Client: How does a small helical binder grip a site where greasy side chains lie among charged ones? The target is the UPF0145 protein HC932_01770, from the Terrabacteria group.

Target: MLISTTDMIDGYNVTKYYGIVSGEVIYGANFMKDYFAGLRNVIGGRTGSYEKLFKEAQEKAMQEMKEQAKEMGANGIIGINITHESMHMGNGSLLMVAATGTAVKLI

Starting binder: DLAEELKEFLKRFIRKSGKKSKAILKFLDILKEIADDEDDPEKKEQLKEAYKVIKRFIDKILQ

Co-folded model of the target and the binder:
């Protein structure tokens, strides 16, 4: 599966457009509390751990999008956009990550 | 105001990624979980009220 944030991939031609594909990951306060509690006994610190959590969420959203594209028969995804929002809620946080793109056939 | 903060959070997400029914409904489920798990009675009541406001807002936008 060939992927890009651009609307073209050099060396390839788009022969078919399958439509919009997406993947979403939402982490709630309980999940995040458990994640960070598990890391308190590991070297790496809170700053590095938050970046890893965000990266994990992004990768999971991307994988979900790729699976959707494969089900359509696509071999590529162009115009990829990744967004995230986070919010502090009393004793915890919310993290929402979304990936979107256009599933295509490349030759 | 927690309900307004949650509305703005959800609006920002929709503006960036579109109206994704699955993600929006999952957000509502997580908000309910947070409210149910809160031990402080005053915070729990605030979360429950925010949940009701957000649920009505989500119902309106998802029809």
């Amino acid at each position: 599966m060939l992927i890009s944030t651009t609307d073209m991939i050099d060396g390839y031609n788009v022969t078919k457009y399958y439509g919009i594909v997406s993947g979403e990951v939402i982490y709630g306060a309980n999940f995040m509390k458990d994640y960070f509690a598990g890391l308190r006994n590991v070297i790496g610190g809170r700053t590095g751990s938050y970046e890893k959590l965000f990266k994990e969420a992004q990768e999971k959203a991307m994988q979900e999008m790729k699976e959707q594209a494969k089900e359509m028969g696509a071999n590529g995804i162009i115009g990829i956009n990744i967004t995230h929002e986070s919010m502090h809620m009393g004793n915890g946080s919310l993290l929402m990550v979304a990936a979107t793109g256009t599933a295509v056939k490349l030759i | 105001d927690l309900a307004e903060e949650l509305k703005e959070f959800l609006k920002r997400f929709i503006r960036k990624s579109g109206k994704k029914s699955k993600a929006i409904l999952k957000f509502l489920d997580i908000l309910k979980e947070i409210a149910d798990d809160e031990d402080d009675p005053e915070k729990k009541e605030q979360l429950k009220e925010a949940y009701k406001v957000i649920k009505r807002f989500i119902d309106k936008i998802l029809q």

Consultant: Its strands and helices mix methionines and other nonpolar residues with glutamates, so a binder must bury grease without stranding charge. Every structure and binding effect I describe is a computational prediction, not a measurement. The starting binder, our first incumbent, has no reliable docked position.

Client: Does binding survive intact with methionine in place of the binder's Phe9, alanine in place of Ile30 and glutamate in place of Ile34?

Consultant: Yes, the prediction hardly moves, though there is little to lose. Neither version docks convincingly, so no contacts can be compared.

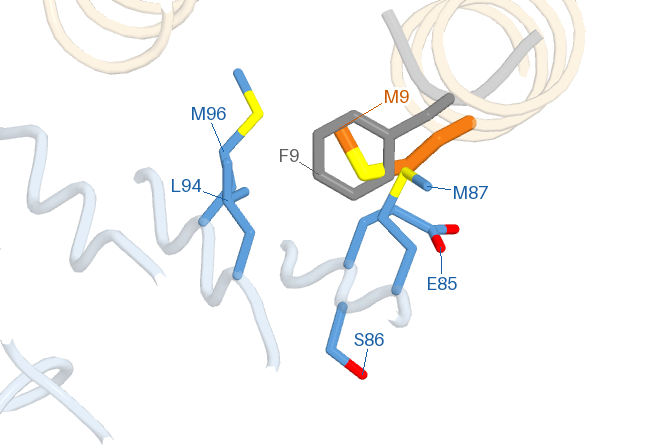
Methionine in place of Phe9 near the target's Glu85, Met87, Leu94 and Met96, with the old side chain gray, the new orange and target residues blue. These views use one predicted model apiece and draw its polar contacts as dashes; the discussion ignores those that don't recur across predictions.

Client: Is the variant with methionine in place of Lys43 predicted to be the better binder?

Consultant: No, predicted comparable. Removing this charge from the third helix leaves the placement uncertain.

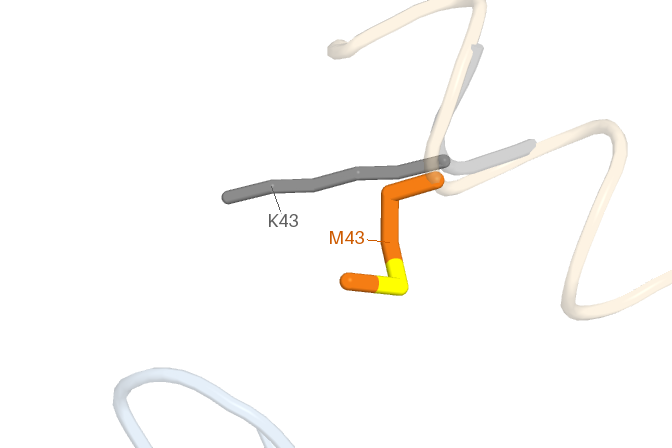
Methionine in place of Lys43, with no target residue close enough to draw.

Client: What verdict would you give serine in place of Lys16?

Consultant: Neutral; predicted binding is flat. The short serine, on the first helix, only grazes the target's Asn81 and Thr83.

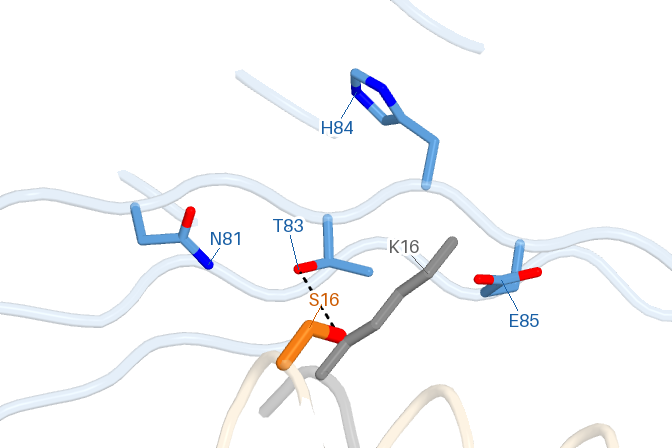
Serine in place of Lys16, with the target's Asn81, Thr83, His84 and Glu85.

Client: With asparagine in place of Asp37, does it bind more tightly or more loosely?

Consultant: Neither; it is expected to bind about as well. This second-helix amide just brushes the target's Asn30, probably too lightly to matter.

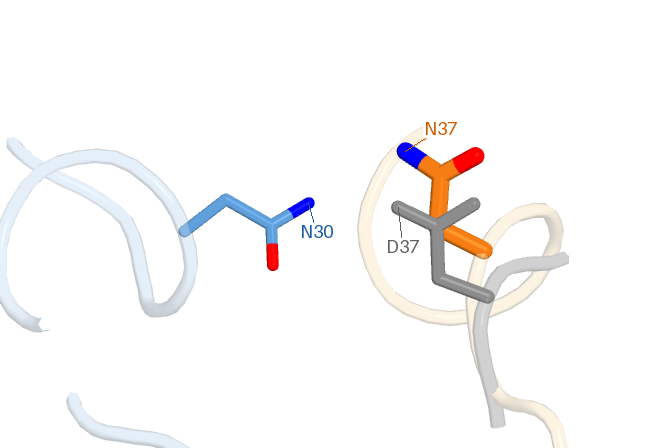
Asparagine in place of Asp37, beside the target's Asn30.

Client: Would asparagine in place of Arg12, arginine in place of Lys20 and tryptophan in place of Phe27 improve our hit?

Consultant: No, a predicted setback. With no trustworthy pose before or after, contacts cannot explain it.

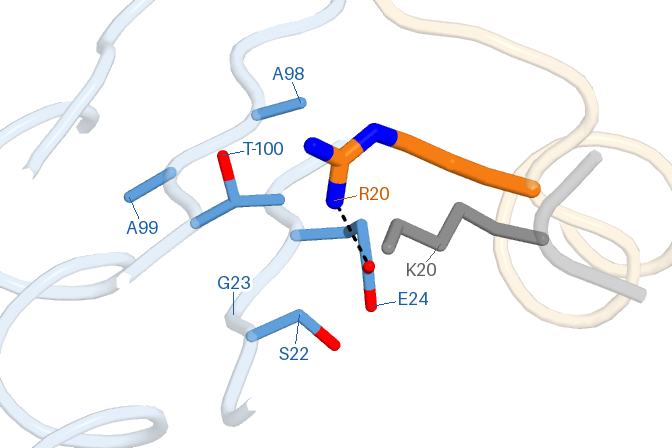
Arginine in place of Lys20, near the target's Ser22, Glu24 and Thr100.

Client: Does binding survive arginine in place of Leu6, arginine in place of Lys20 and glutamine in place of Lys26?

Consultant: No, it is predicted to weaken, again without a settled pose. Both setbacks share the loop arginine at binder position 20, but neither isolates it. The starting design remains the incumbent.

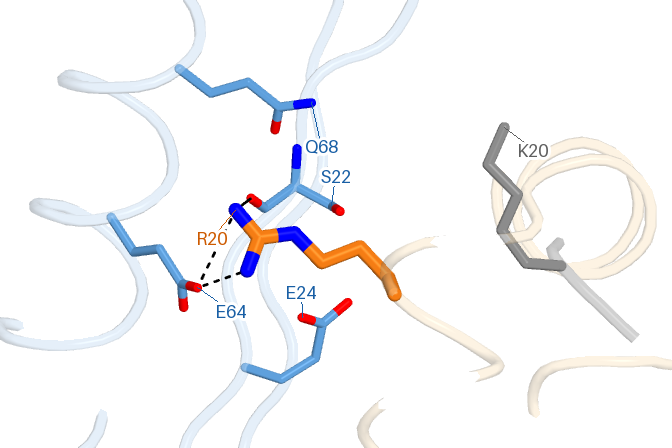
Arginine in place of Lys20, with the target's Ser22, Glu24, Glu64 and Gln68.

Client: Is tryptophan in place of Ile30 predicted to make a better binder?

Consultant: Yes, predicted far better, and it becomes the incumbent. Where isoleucine had no definable contacts, this second-helix tryptophan lies against the target's Ile26, Gly28, Met32 and Leu94. Glycine has no side chain, so it plausibly leaves room for a broad ring that the nonpolar neighbours then shelter, anchoring the binder.

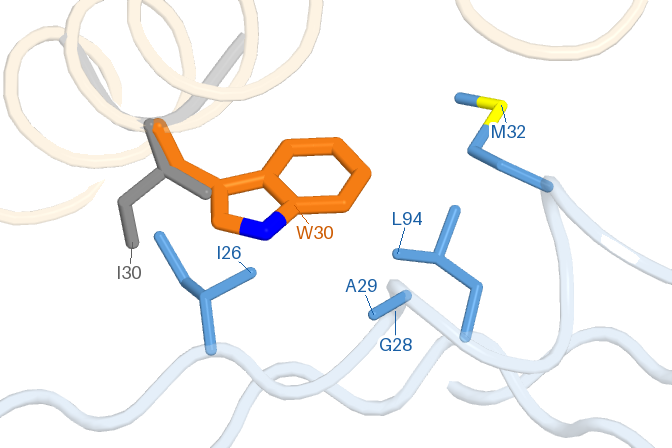
Tryptophan in place of Ile30, among the target's Ile26, Gly28, Met32 and Leu94.

Client: What is your verdict on valine in place of Phe9?

Consultant: Very unfavourable; predicted binding falls sharply. From the first helix, phenylalanine spans the target's Glu85, Ser86, Met87, Leu94 and Met96, while valine reaches only Met87 and Leu94. Both are greasy, so size and shape seem to be what counts.

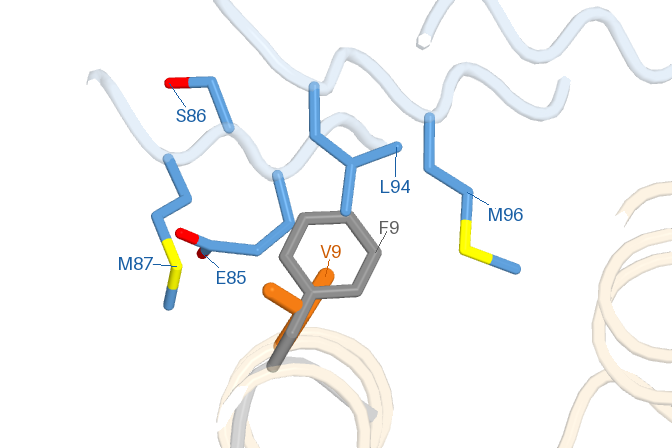
Valine in place of Phe9, facing the target's Glu85, Ser86, Met87, Leu94 and Met96.

Client: Is binding tighter or looser with histidine in place of Arg12?

Consultant: Looser, by prediction. The first-helix arginine rests on the target's Glu85 and forms a salt bridge with it; histidine, shorter and mostly uncharged, keeps only the packing. The binder's Ser17 gains a hydrogen bond to the target's Thr83 and its Lys20 leaves Thr100, so the cause is not clear-cut.

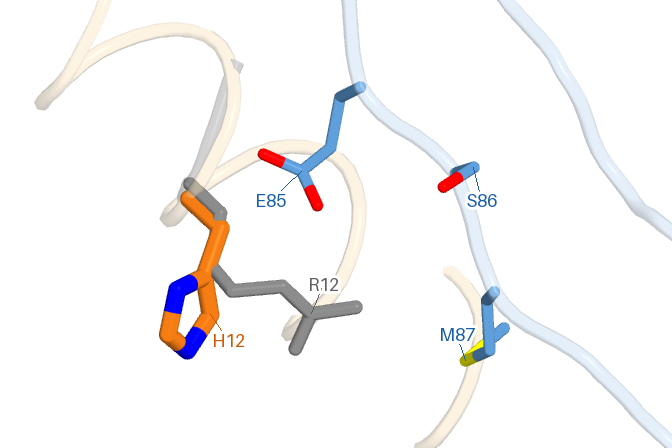
Histidine in place of Arg12, by the target's Glu85, Ser86 and Met87.

Client: Would phenylalanine in place of Leu6 improve on the incumbent?

Consultant: No, it is a lateral change in the model. This first-helix leucine touches the target's Met32, and the ring adds Met87 and Leu94. The binder's Phe9 already covers those two, which may be why nothing is gained.

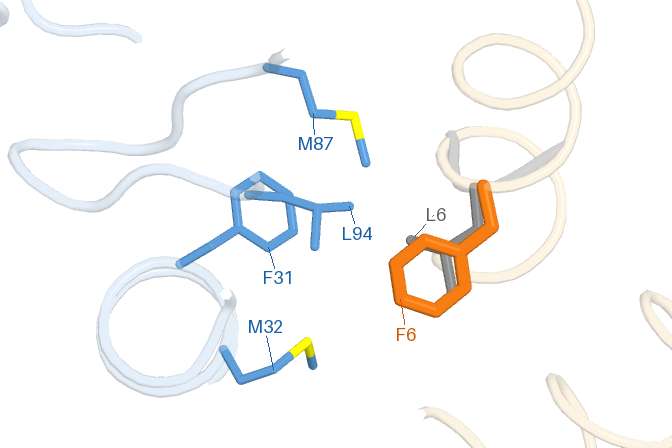
Phenylalanine in place of Leu6, with the target's Phe31, Met32, Met87 and Leu94.

Client: Does binding survive leucine in place of Lys26?

Consultant: Yes, predicted intact. This second-helix lysine packs against the target's Glu24 and Ile26, hydrogen-bonds to the Glu24 backbone and pairs with Glu64. Leucine retains just the Glu24 packing. Perhaps those polar bonds barely repay the cost of displacing water.

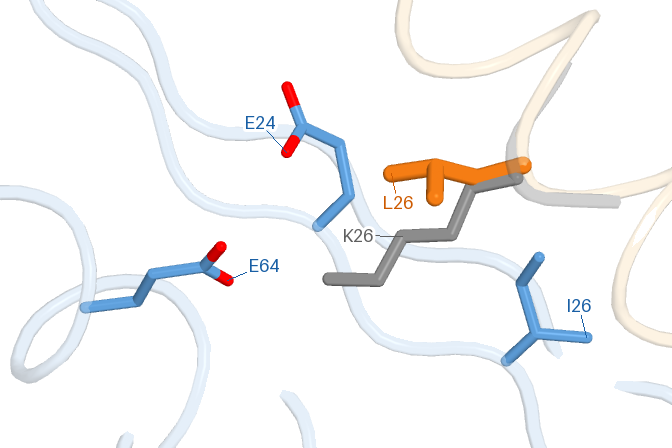
Leucine in place of Lys26, near the target's Glu24, Ile26 and Glu64.

Client: Is methionine in place of Arg12 predicted to bind better?

Consultant: No, predicted comparable. Like histidine, it keeps the packing on the target's Glu85 and gives up the salt bridge, so lost charge alone cannot explain histidine's decline. A long, flexible chain may simply fit best here. The neighbouring changes recur, and the binder also loses touches on the target's Met87 and Ala98.

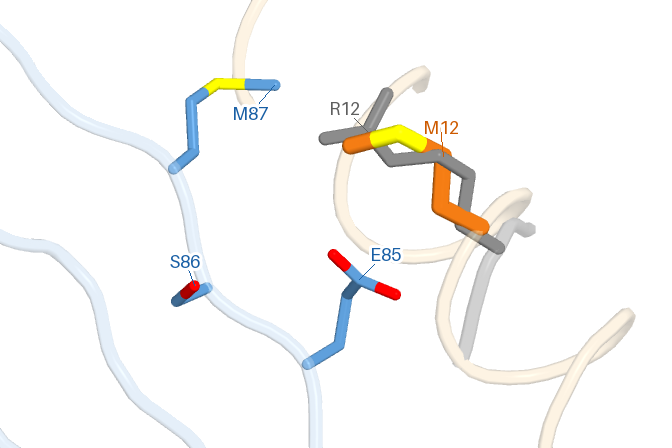
Methionine in place of Arg12, alongside the target's Glu85, Ser86 and Met87.

Client: Your verdict on leucine in place of Lys43?

Consultant: Unfavourable; computed binding goes down. Both side chains lean on the target's Phe36, and the binder even gains contacts with the target's Tyr35, Phe36 and Ser22 elsewhere. The contacts do not account for this result.

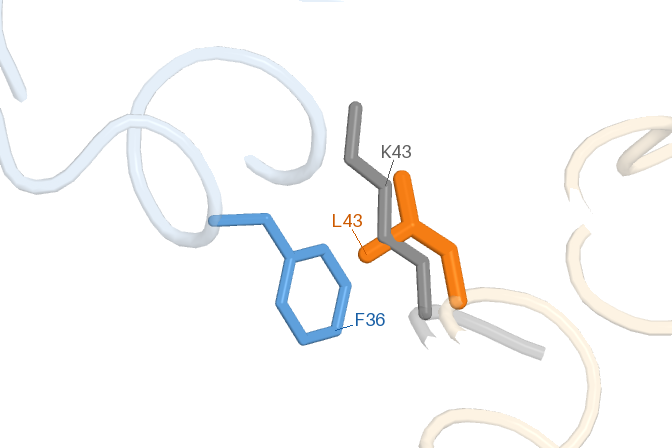
Leucine in place of Lys43, next to the target's Phe36.

Client: Tighter or looser with tryptophan in place of Phe13, alanine in place of Ser17 and leucine in place of Ile24?

Consultant: Tighter than the incumbent, by prediction, so all three edits join Trp30. On the first helix, Trp13 keeps phenylalanine's contacts with the target's Glu85, Met96 and Ala98 and extends to Thr83 and His84. Ala17 touches Thr83 less than serine does, and Leu24, on the second helix, loses isoleucine's faint contact with Met96. The binder's Lys16 and Lys22 also pick up the target's Thr83 and Ser22 respectively, while Lys20 loosens from Thr100. Wider ring coverage of the strands is a plausible cause, but this trial cannot apportion credit.

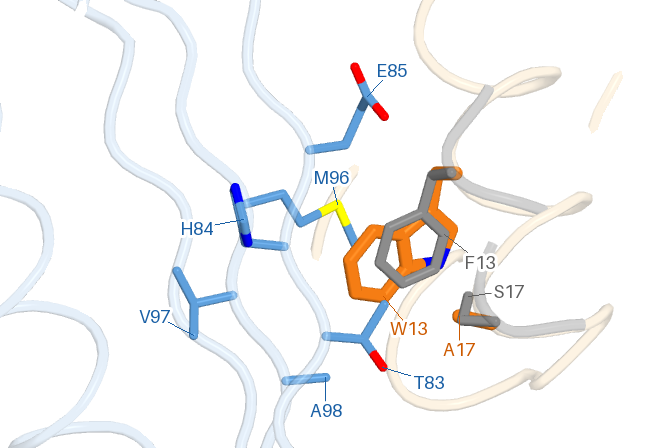
Tryptophan in place of Phe13 and alanine in place of Ser17, with the target's Thr83, His84, Glu85, Met96 and Ala98.

Client: Would asparagine in place of Lys20 improve our hit?

Consultant: No, a predicted sideways move. The loop lysine only skims the target's Thr100 and asparagine makes no lasting contact, so little seems at stake.

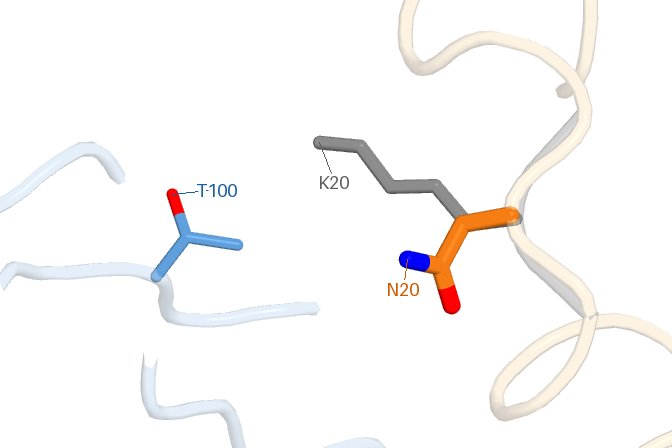
Asparagine in place of Lys20, near the target's Thr100.

Client: Does binding survive isoleucine in place of Trp13, histidine in place of Lys22 and leucine in place of Trp30?

Consultant: No, it is predicted to weaken drastically, and the pose becomes unreliable. Both broad rings go, along with a second-helix lysine that hydrogen-bonds to the target's Ser22 and pairs with Glu24 and Glu64. Losing Trp30 is a likely contributor, given its earlier effect, but the edits are not separated.

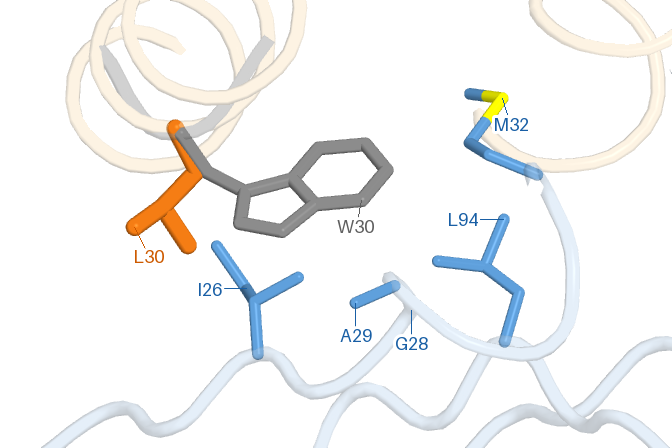
Leucine in place of Trp30, with the target's Ile26, Gly28, Met32 and Leu94.

Client: Is methionine in place of Phe27 predicted to be better?

Consultant: No, predicted far worse. From the second helix, the ring bridges the target's Ile26, Leu94 and Met96; methionine holds only Leu94. The binder also loses packing on the target's Met32 and Ala29 and a salt bridge to Glu24, suggesting that the rigid ring helps seat its neighbours.

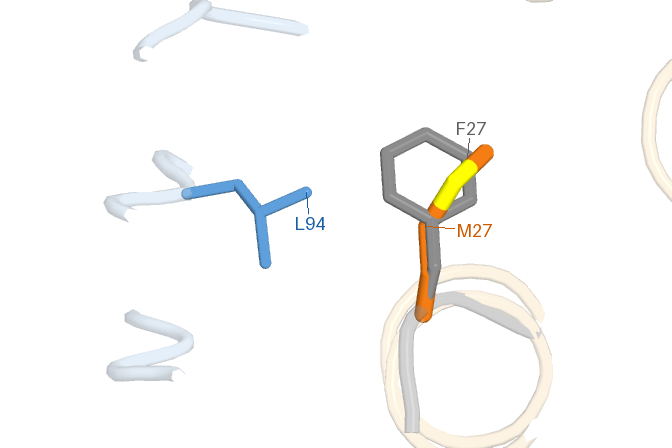
Methionine in place of Phe27, beside the target's Leu94.

Client: What verdict for aspartate in place of Glu5, isoleucine in place of Lys22 and leucine in place of Phe27?

Consultant: Strongly unfavourable; predicted binding drops steeply. Asp5 keeps the contact with the target's Met87 and adds a hydrogen bond to Tyr35. Ile22 still touches Glu24 but forfeits lysine's hydrogen bonds and salt bridges, while Leu27 keeps Ile26 and Met96 but misses Leu94. Despite some gains elsewhere, packing on the target's Met32 and Ala29 vanishes again. That fits a need for Phe27, though the other edits may contribute.

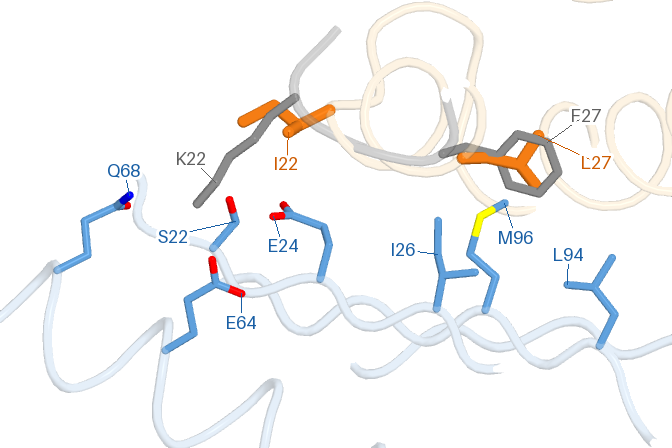
Isoleucine in place of Lys22 and leucine in place of Phe27, with the target's Ser22, Glu24, Ile26, Glu64, Leu94 and Met96.

Client: Tighter or looser with tyrosine in place of Glu5?

Consultant: Much looser, by prediction. Both residues touch the target's Met87 from the first helix, but the pose shifts. The binder's Leu6 and Trp30 gain Met87 and its Trp13 gains Val97, while its Leu2 lets go of the target's Met32 and Tyr35. The bulky ring may push this end of the helix out of position.

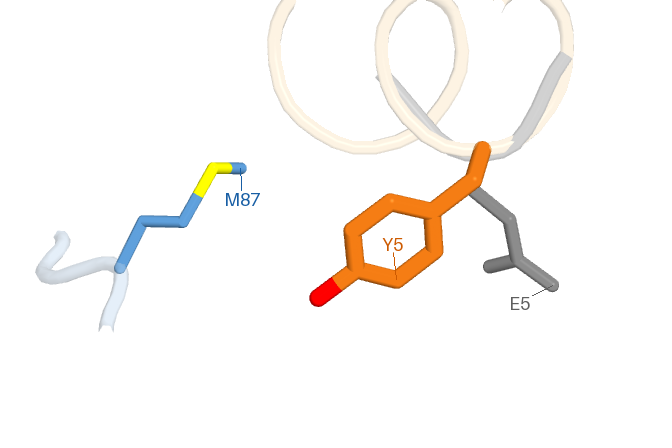
Tyrosine in place of Glu5, against the target's Met87.

Client: Which design comes out best overall?

Consultant: The one carrying Trp13, Ala17, Leu24 and Trp30. It is predicted to bind far better than the start, with a confidently modelled interface.

Final binder: DLAEELKEFLKRWIRKAGKKSKALLKFLDWLKEIADDEDDPEKKEQLKEAYKVIKRFIDKILQ

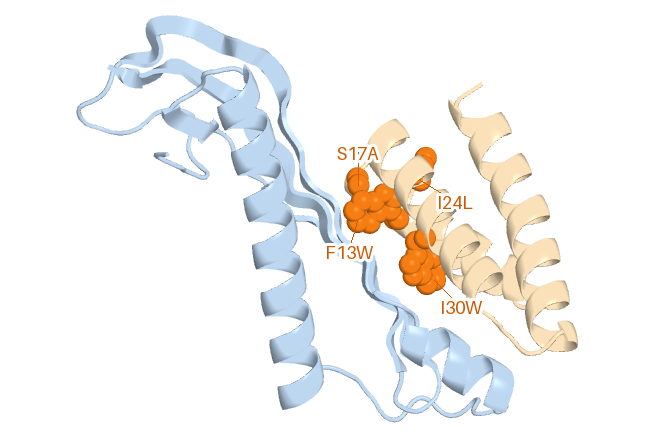
The final complex, target pale blue and binder pale orange, with side chains that differ from the start as orange spheres.

Client: So what does this target want from a binder?

Consultant: The predictions favour an aromatic core: binder Trp30 over the target's Gly28 and Met32, with Phe9 and Phe27 on Leu94 and Met96. Trp13 extends it toward Thr83, though its benefit appears only alongside other edits. Around this core, the binder's Leu2, Leu6 and Leu47 cover the target's Met32, and its Lys22 and Lys26 face Glu24 and Glu64, while Arg12 and Lys16 face Glu85. The charges at binder positions 12 and 26 each appear dispensable; Lys22 is never changed alone.

The predictions argue against smaller nonaromatic side chains in the core, and against tyrosine at binder position 5, histidine at 12 or leucine at 43. They favour broad rings where the target has room for them, rather than extra grease or bulk everywhere.